Side-chain replacements in a nanobody directed at ENPP4

The target was human ectonucleotide pyrophosphatase/phosphodiesterase 4 (ENPP4).

Target sequence: LPPKLLLVSFDGFRADYLKNYEFPHLQNFIKEGVLVEHVKNVFITKTFPNHYSIVTGLYEESHGIVANSMYDAVTKKHFSDSNDKDPFWWNEAVPIWVTNQLQENRSSAAAMWPGTDVPIHDTISSYFMNYNSSVSFEERLNNITMWLNNSNPPVTFATLYWEEPDASGHKYGPEDKENMSRVLKKIDDLIGDLVQRLKMLGLWENLNVIITSDHGMTQCSQDRLINLDSCIDHSYYTLIDLSPVAAILPKINRTEVYNKLKNCSPHMNVYLKEDIPNRFYYQHNDRIQPIILVADEGWTIVLNESSQKLGDHGYDNSLPSMHPFLAAHGPAFHKGYKHSTINIVDIYPMMCHILGLKPHPNNGTFGHTKCLLVDQWCI

Starting nanobody, numbered sequentially along the chain: EVQLVESGGGLVQPGGSLRLSCAASGFTFDDYAMSWVRQAPGKGLEWVADIYQDGSEKDYVDSVKGRFTISRDNAKKSLYLQMNSLRAEDTAVYYCAKEGYDWLTGYSFDSRGQGTLVTVSS

All structures and binding changes described here came from a computational model judging predicted interfaces, and none was measured.

The first mutant changed the nanobody's aspartate 59 to glutamate in CDR2 and serine 111 to tyrosine in CDR3. In silico it performed about as well as its parent, the starting design. Asp59 had only grazed target Tyr172, and the longer glutamate found no lasting partner. Tyr111 just reached target Gln308, which the serine had not engaged. One marginal contact had been traded for another, and the parent was kept.

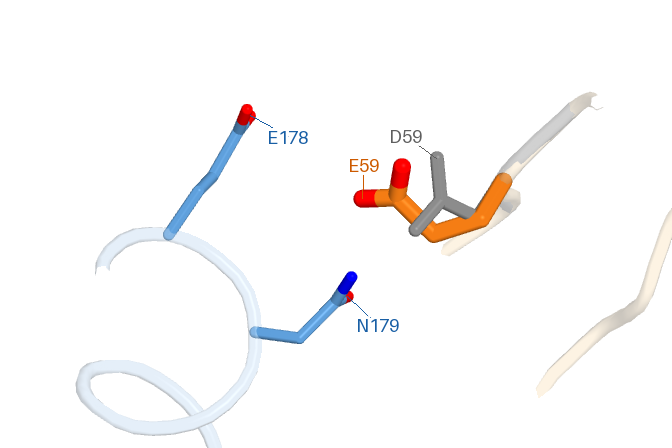
Aspartate 59 to glutamate near target Glu178 and Asn179, with the old binder laid onto the new pose, the old side chain gray, the new one orange and target residues blue. Only one of the repeated predictions is pictured each time, with dashes for its possible hydrogen bonds; the text follows the consensus of the predictions, so the two can differ.

Serine 108 to proline, combined with serine 111 to tyrosine, was disfavored by the calculation. Neither CDR3 serine had a steady hold on the target, and the mutant could not be placed with confidence, so contacts did not explain the loss. Proline restricts the backbone and removes an amide hydrogen, which may have disturbed the shape of the loop. Neither replacement was retained.

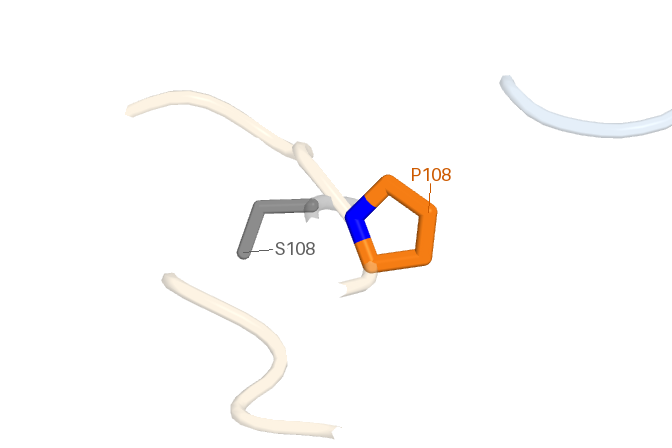
Serine 108 to proline, with no target residue close enough to be drawn.

A mutant carrying alanine 33 to tyrosine in CDR1, with tryptophan 103 to isoleucine and serine 111 to tyrosine in CDR3, underperformed the parent in silico by a wide margin and was discarded. Of the original residues, only Trp103 had been steadily engaged, lying in a largely hydrophobic pocket formed by target Phe48, Met112, Trp113, Pro114, Tyr131 and Tyr161. The mutant gave no reliable pose. An underfilled pocket was a plausible cause, although the accompanying replacements could have contributed.

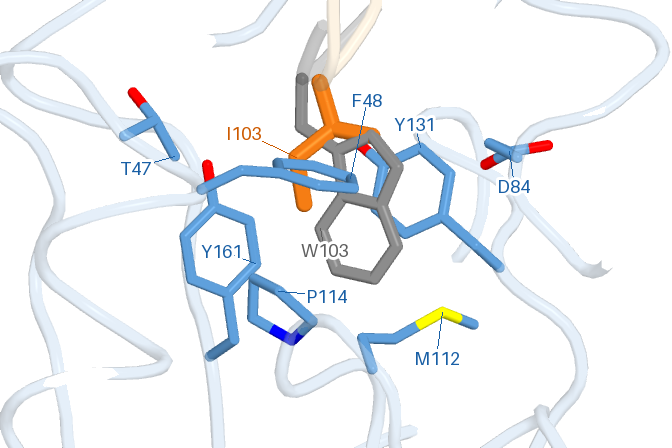
Tryptophan 103 to isoleucine among target Thr47, Phe48, Asp84, Met112, Pro114, Tyr131 and Tyr161.

When tryptophan 103 was changed to leucine alone, the modelled interaction became much weaker, and again no trustworthy pose emerged. Here the loss could be assigned to a single position. Leucine is hydrophobic, but it lacks the broad, flat face of an indole, so the pocket appeared to need size and shape as well as nonpolar character. The parent kept its tryptophan.

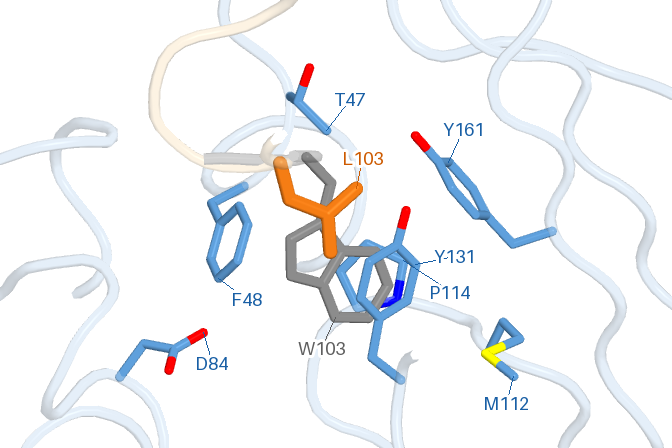
Tryptophan 103 to leucine, with target Phe48, Met112, Pro114, Tyr131 and Tyr161 among the residues drawn.

Tryptophan 103 to leucine was then paired with serine 111 to tyrosine, and the calculation strongly disfavored the pair. As with leucine alone, the nanobody's placement was uncertain. A tyrosine farther along CDR3 evidently could not make up for removing the indole from its pocket, and the starting design remained the parent.

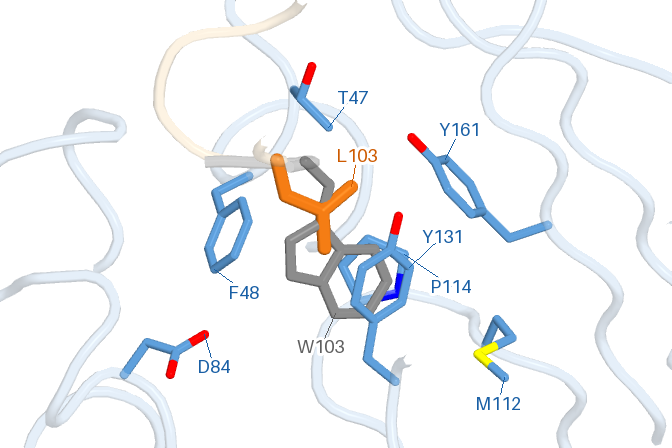
Tryptophan 103 to leucine in the double mutant, beside target residues including Phe48, Met112, Tyr131 and Tyr161.

The next mutant combined tyrosine 52 to lysine in CDR2 with serine 111 to tyrosine, and it outperformed the parent in silico. Tyr52 had formed a hydrogen bond to target Lys186, whereas Lys52 made no persistent contact. Tyr111 now rested against target Gln308. Elsewhere, nanobody Asp59 gained a salt bridge to target Lys186, and nanobody Tyr107 came against target His170. Removing Tyr52 may have freed that target lysine for a charged partner. Tyr111 had brought no gain in earlier combinations, but neither replacement was tested alone, so the credit belonged to the pair. This mutant became the parent.

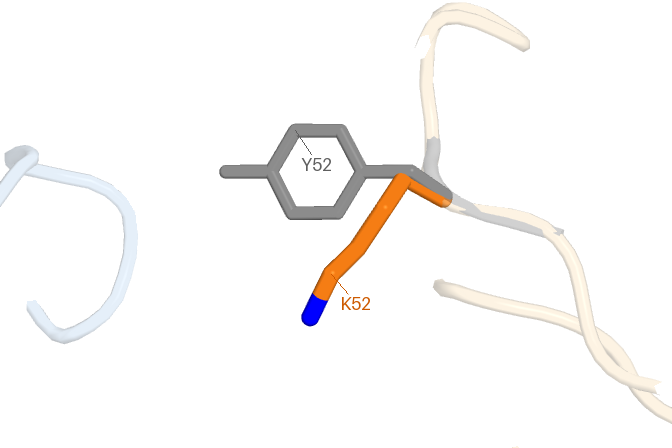
Tyrosine 52 to lysine, with the old binder laid onto the new pose and no target residue near enough to be drawn.

Changing glycine 100 to serine in CDR3 was expected to hurt slightly. Neither residue touched the target consistently, so the contacts offered no explanation. Glycine tolerates backbone angles that other residues find costly, and that freedom may have helped position the neighboring Glu99 and Tyr101 of the nanobody. The glycine stayed.

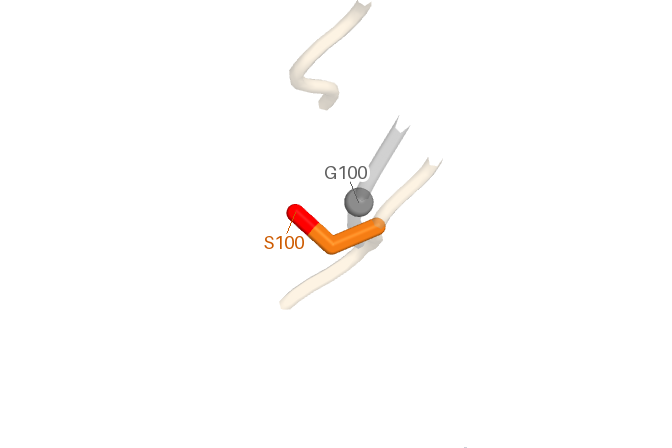
Glycine 100 to serine, with no target residue within drawing range.

Alanine 33 to tyrosine, lysine 52 to serine and the reversion of tyrosine 111 to serine together weakened the modelled interaction. Positions 33 and 52 had no stable contact before or after. The reversion removed the packing against target Gln308, and the salt bridge from nanobody Asp59 to target Lys186 also disappeared. Losing these recently gained contacts probably mattered, though no single replacement could be blamed. The parent was unchanged.

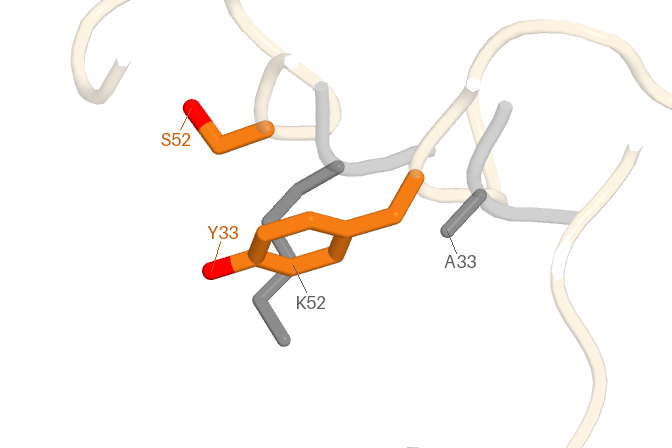
Alanine 33 to tyrosine and lysine 52 to serine, with no target residue close enough to appear.

The calculation favored a mutant with aspartate 59 to tyrosine in CDR2 and leucine 104 to glutamine in CDR3. Asp59 had formed salt bridges with target Arg182 and Lys186. Tyr59 gave these up and lay across a helical patch of target Tyr172, Asn179, Arg182 and Val183, where a ring could cover more surface than a short carboxylate. Gln104 kept the leucine's packing against target Phe48, Asn68, Phe79 and Ser80, along with its backbone hydrogen bond to Asn68. Its amide added hydrogen bonds to the target backbone at Asn68 and Asp81, which a leucine side chain cannot make.

In the same mutant, nanobody Asp50 settled against target Tyr172 and nanobody Glu57 against target Lys186. There were apparent costs too, as nanobody Lys52 approached the like charge of target Lys171 and nanobody Tyr107 left target His170. The new packing and hydrogen bonds seemed to outweigh them, and both replacements passed into the new parent with their separate shares unknown.

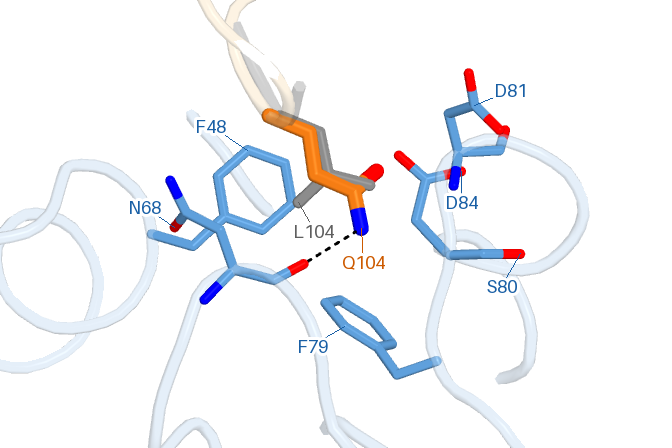
Leucine 104 to glutamine among target Phe48, Asn68, Phe79, Ser80, Asp81 and Asp84.

Tyrosine 59 to tryptophan, together with glutamate 99 to aspartate in CDR3, was expected to hurt greatly. In the parent, Tyr59 covered the helical patch and Glu99 formed a salt bridge with target Lys171. The mutant had no dependable pose from which to read new contacts. Aspartate may have been too short to reach the lysine, or the indole too bulky for the patch. Both replacements looked conservative, yet the pair was not tolerated and was dropped.

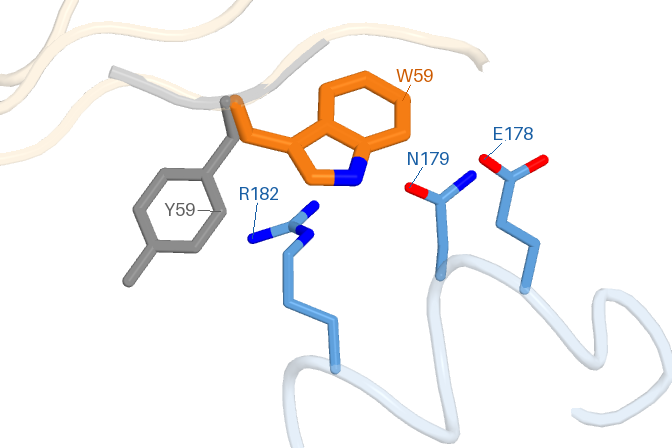
Tyrosine 59 to tryptophan near target Glu178, Asn179 and Arg182, with the old binder laid onto the new pose.

With lysine 98 to arginine and threonine 105 to arginine, both in CDR3, the modelled interaction was essentially unchanged. Position 98 remained without a steady partner. Thr105 had only brushed target Asp81, whereas Arg105 lay against it and formed a salt bridge. The nanobody backbone at Gly44 and Leu45 also gained hydrogen bonds to target Gln222 and Gln308, respectively. The cost of desolvating the charges and ordering a long side chain may have cancelled these gains. The parent was retained.

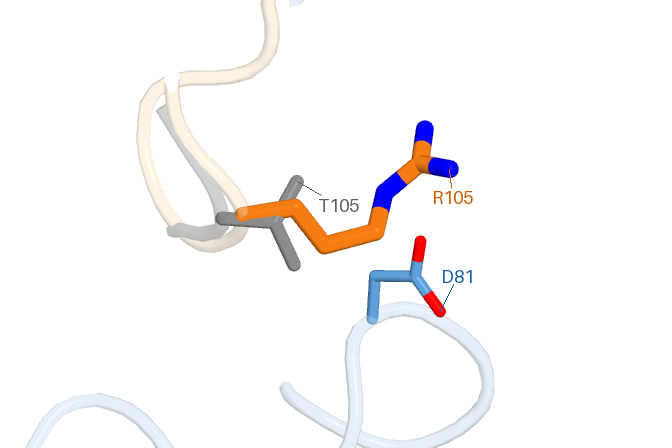
Threonine 105 to arginine beside target Asp81.

A mutant with lysine 52 to tryptophan in CDR2 and phenylalanine 109 to tyrosine in CDR3 underperformed severely in silico and was set aside. Trp52 removed the charge opposition with target Lys171 and leaned on target Lys186, but nanobody Glu57 lost its packing and salbridge partner in that same Lys186. Tyr109 only skimmed target Lys171 and Gln308, where Phe109 had made no steady contact. Nanobody Lys65 also came near the positive charge of target Arg182, and new contacts from nanobody Tyr101 and Tyr107 did not compensate. The indole may have displaced a better partner for Lys186, although its effect was not isolated.

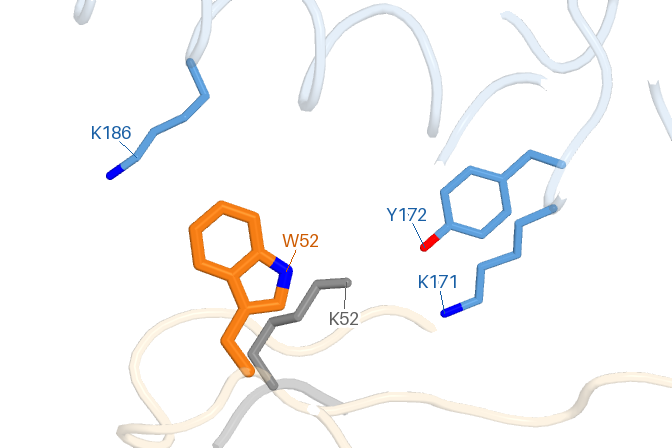
Lysine 52 to tryptophan near target Lys171, Tyr172 and Lys186.

Glutamine 53 to tyrosine in CDR2 and tyrosine 107 to phenylalanine in CDR3 were jointly disfavored by the calculation. Position 53 had no lasting contact in either form, while Phe107 kept its contact with target Lys171 and added His170. Other CDR3 contacts shifted, as Tyr101, Asp102 and Trp103 gained interactions with target Asp11, Tyr131 and Met112, respectively. However, nanobody Gln104 lost its packing and backbone hydrogen bond to target Asn68, and nanobody Glu57 no longer lay against target Lys186. These losses may have counted for more than the gains, and the parent stood.

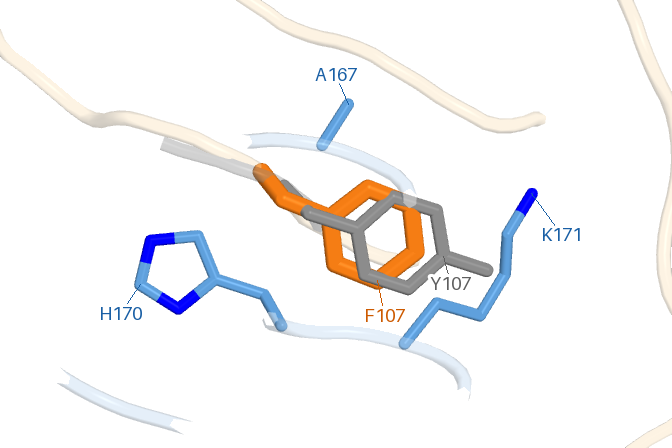
Tyrosine 107 to phenylalanine near target Ala167, His170 and Lys171.

Tyrosine 107 to phenylalanine appeared again, now with aspartate 102 to asparagine and serine 108 to histidine, and the modelled interaction grew stronger. The contacts of these CDR3 residues changed too little to explain why. Phe107 lay against target Lys171 as the tyrosine had, and His108, like the serine, found no steady partner. Asn102 kept a glancing contact with target Tyr131 and also brushed target Asp81, so removing a negative charge near that carboxylate may have helped. Phe107 had now occurred in both a favored and a disfavored mutant, leaving its own effect unresolved. All three replacements entered the new parent.

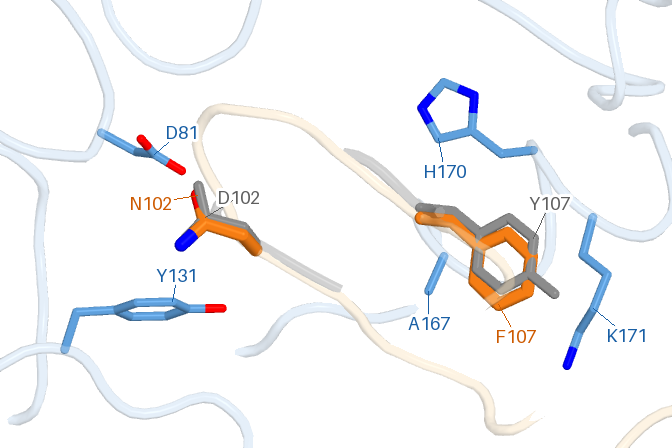
Tyrosine 107 to phenylalanine and aspartate 102 to asparagine, with target Asp81, Tyr131, Ala167, His170 and Lys171.

Threonine 105 to arginine, with histidine 108 returned to serine, roughly matched the parent in silico. Thr105 already rested on target Asp81, and Arg105 again added a salt bridge, while nanobody Gln104 gained a hydrogen bond to the backbone of target Ser80. Position 108 stayed unengaged. Unless opposing effects cancelled, neither the salt bridge nor the histidine mattered much. The parent was kept.

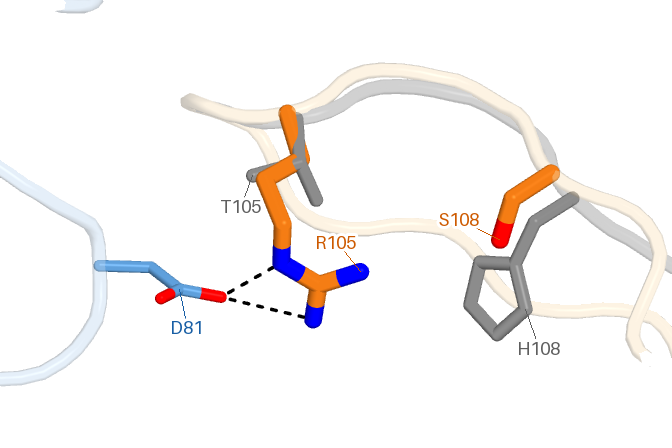
Threonine 105 to arginine and histidine 108 to serine, with target Asp81.

That parent was the best design overall, and it far outperformed the starting nanobody in silico, with a confidently predicted interface. It differed from the start in carrying Lys52, Tyr59, Asn102, Gln104, Phe107, His108 and Tyr111.

Final sequence: EVQLVESGGGLVQPGGSLRLSCAASGFTFDDYAMSWVRQAPGKGLEWVADIKQDGSEKYYVDSVKGRFTISRDNAKKSLYLQMNSLRAEDTAVYYCAKEGYNWQTGFHFDYRGQGTLVTVSS

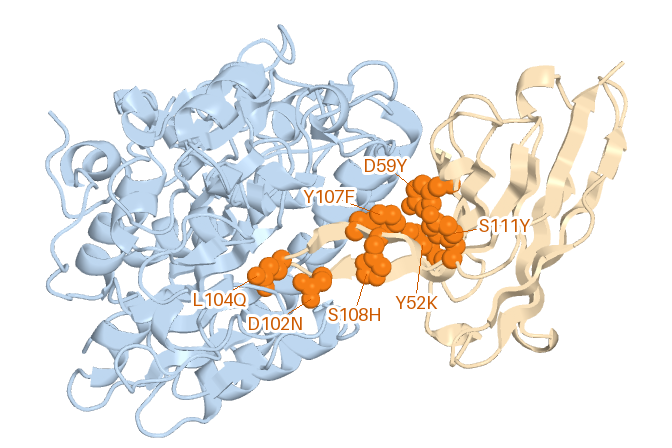
The whole final complex, with the target pale blue, the nanobody pale orange and the side chains that differ from the start as orange spheres.

Taken together, the predictions favored a binder anchored through CDR3. The clearest preference was for Trp103, filling the pocket lined by target Phe48, Met112, Trp113, Pro114, Tyr131 and Tyr161. Beside it, nanobody Tyr101, which was never varied, lay against target Glu163, Asp166 and Ala167 and hydrogen-bonded to Asp166. At position 104 the favored designs had a glutamine, able both to pack against target Phe48 and to bond with the target backbone at Asn68.

On the target's helices, the predictions favored acidic and aromatic partners. Target Lys171 was met by the nanobody's Asp50 and Glu99 and by the rings of its Trp47, Phe107 and Phe109. Nanobody Tyr59 covered the patch around target Tyr172 and Arg182, nanobody Glu57 paired with target Lys186, and framework Lys65 paired with target Asp176 and Glu178. Every predicted gain came from replacements made together, so they are best carried over as sets.

The calculation argued most clearly against a smaller aliphatic residue at 103, and mildly against serine at 100. It also disfavored combinations that put tryptophan at 52, proline at 108, tyrosine at 33 or 53, or tryptophan at 59 with aspartate at 99. An extra salt bridge to target Asp81 brought no evident benefit, and mutants that gained contacts while loosening their hold on target Asn68 or Lys186 could still be predicted to bind more weakly.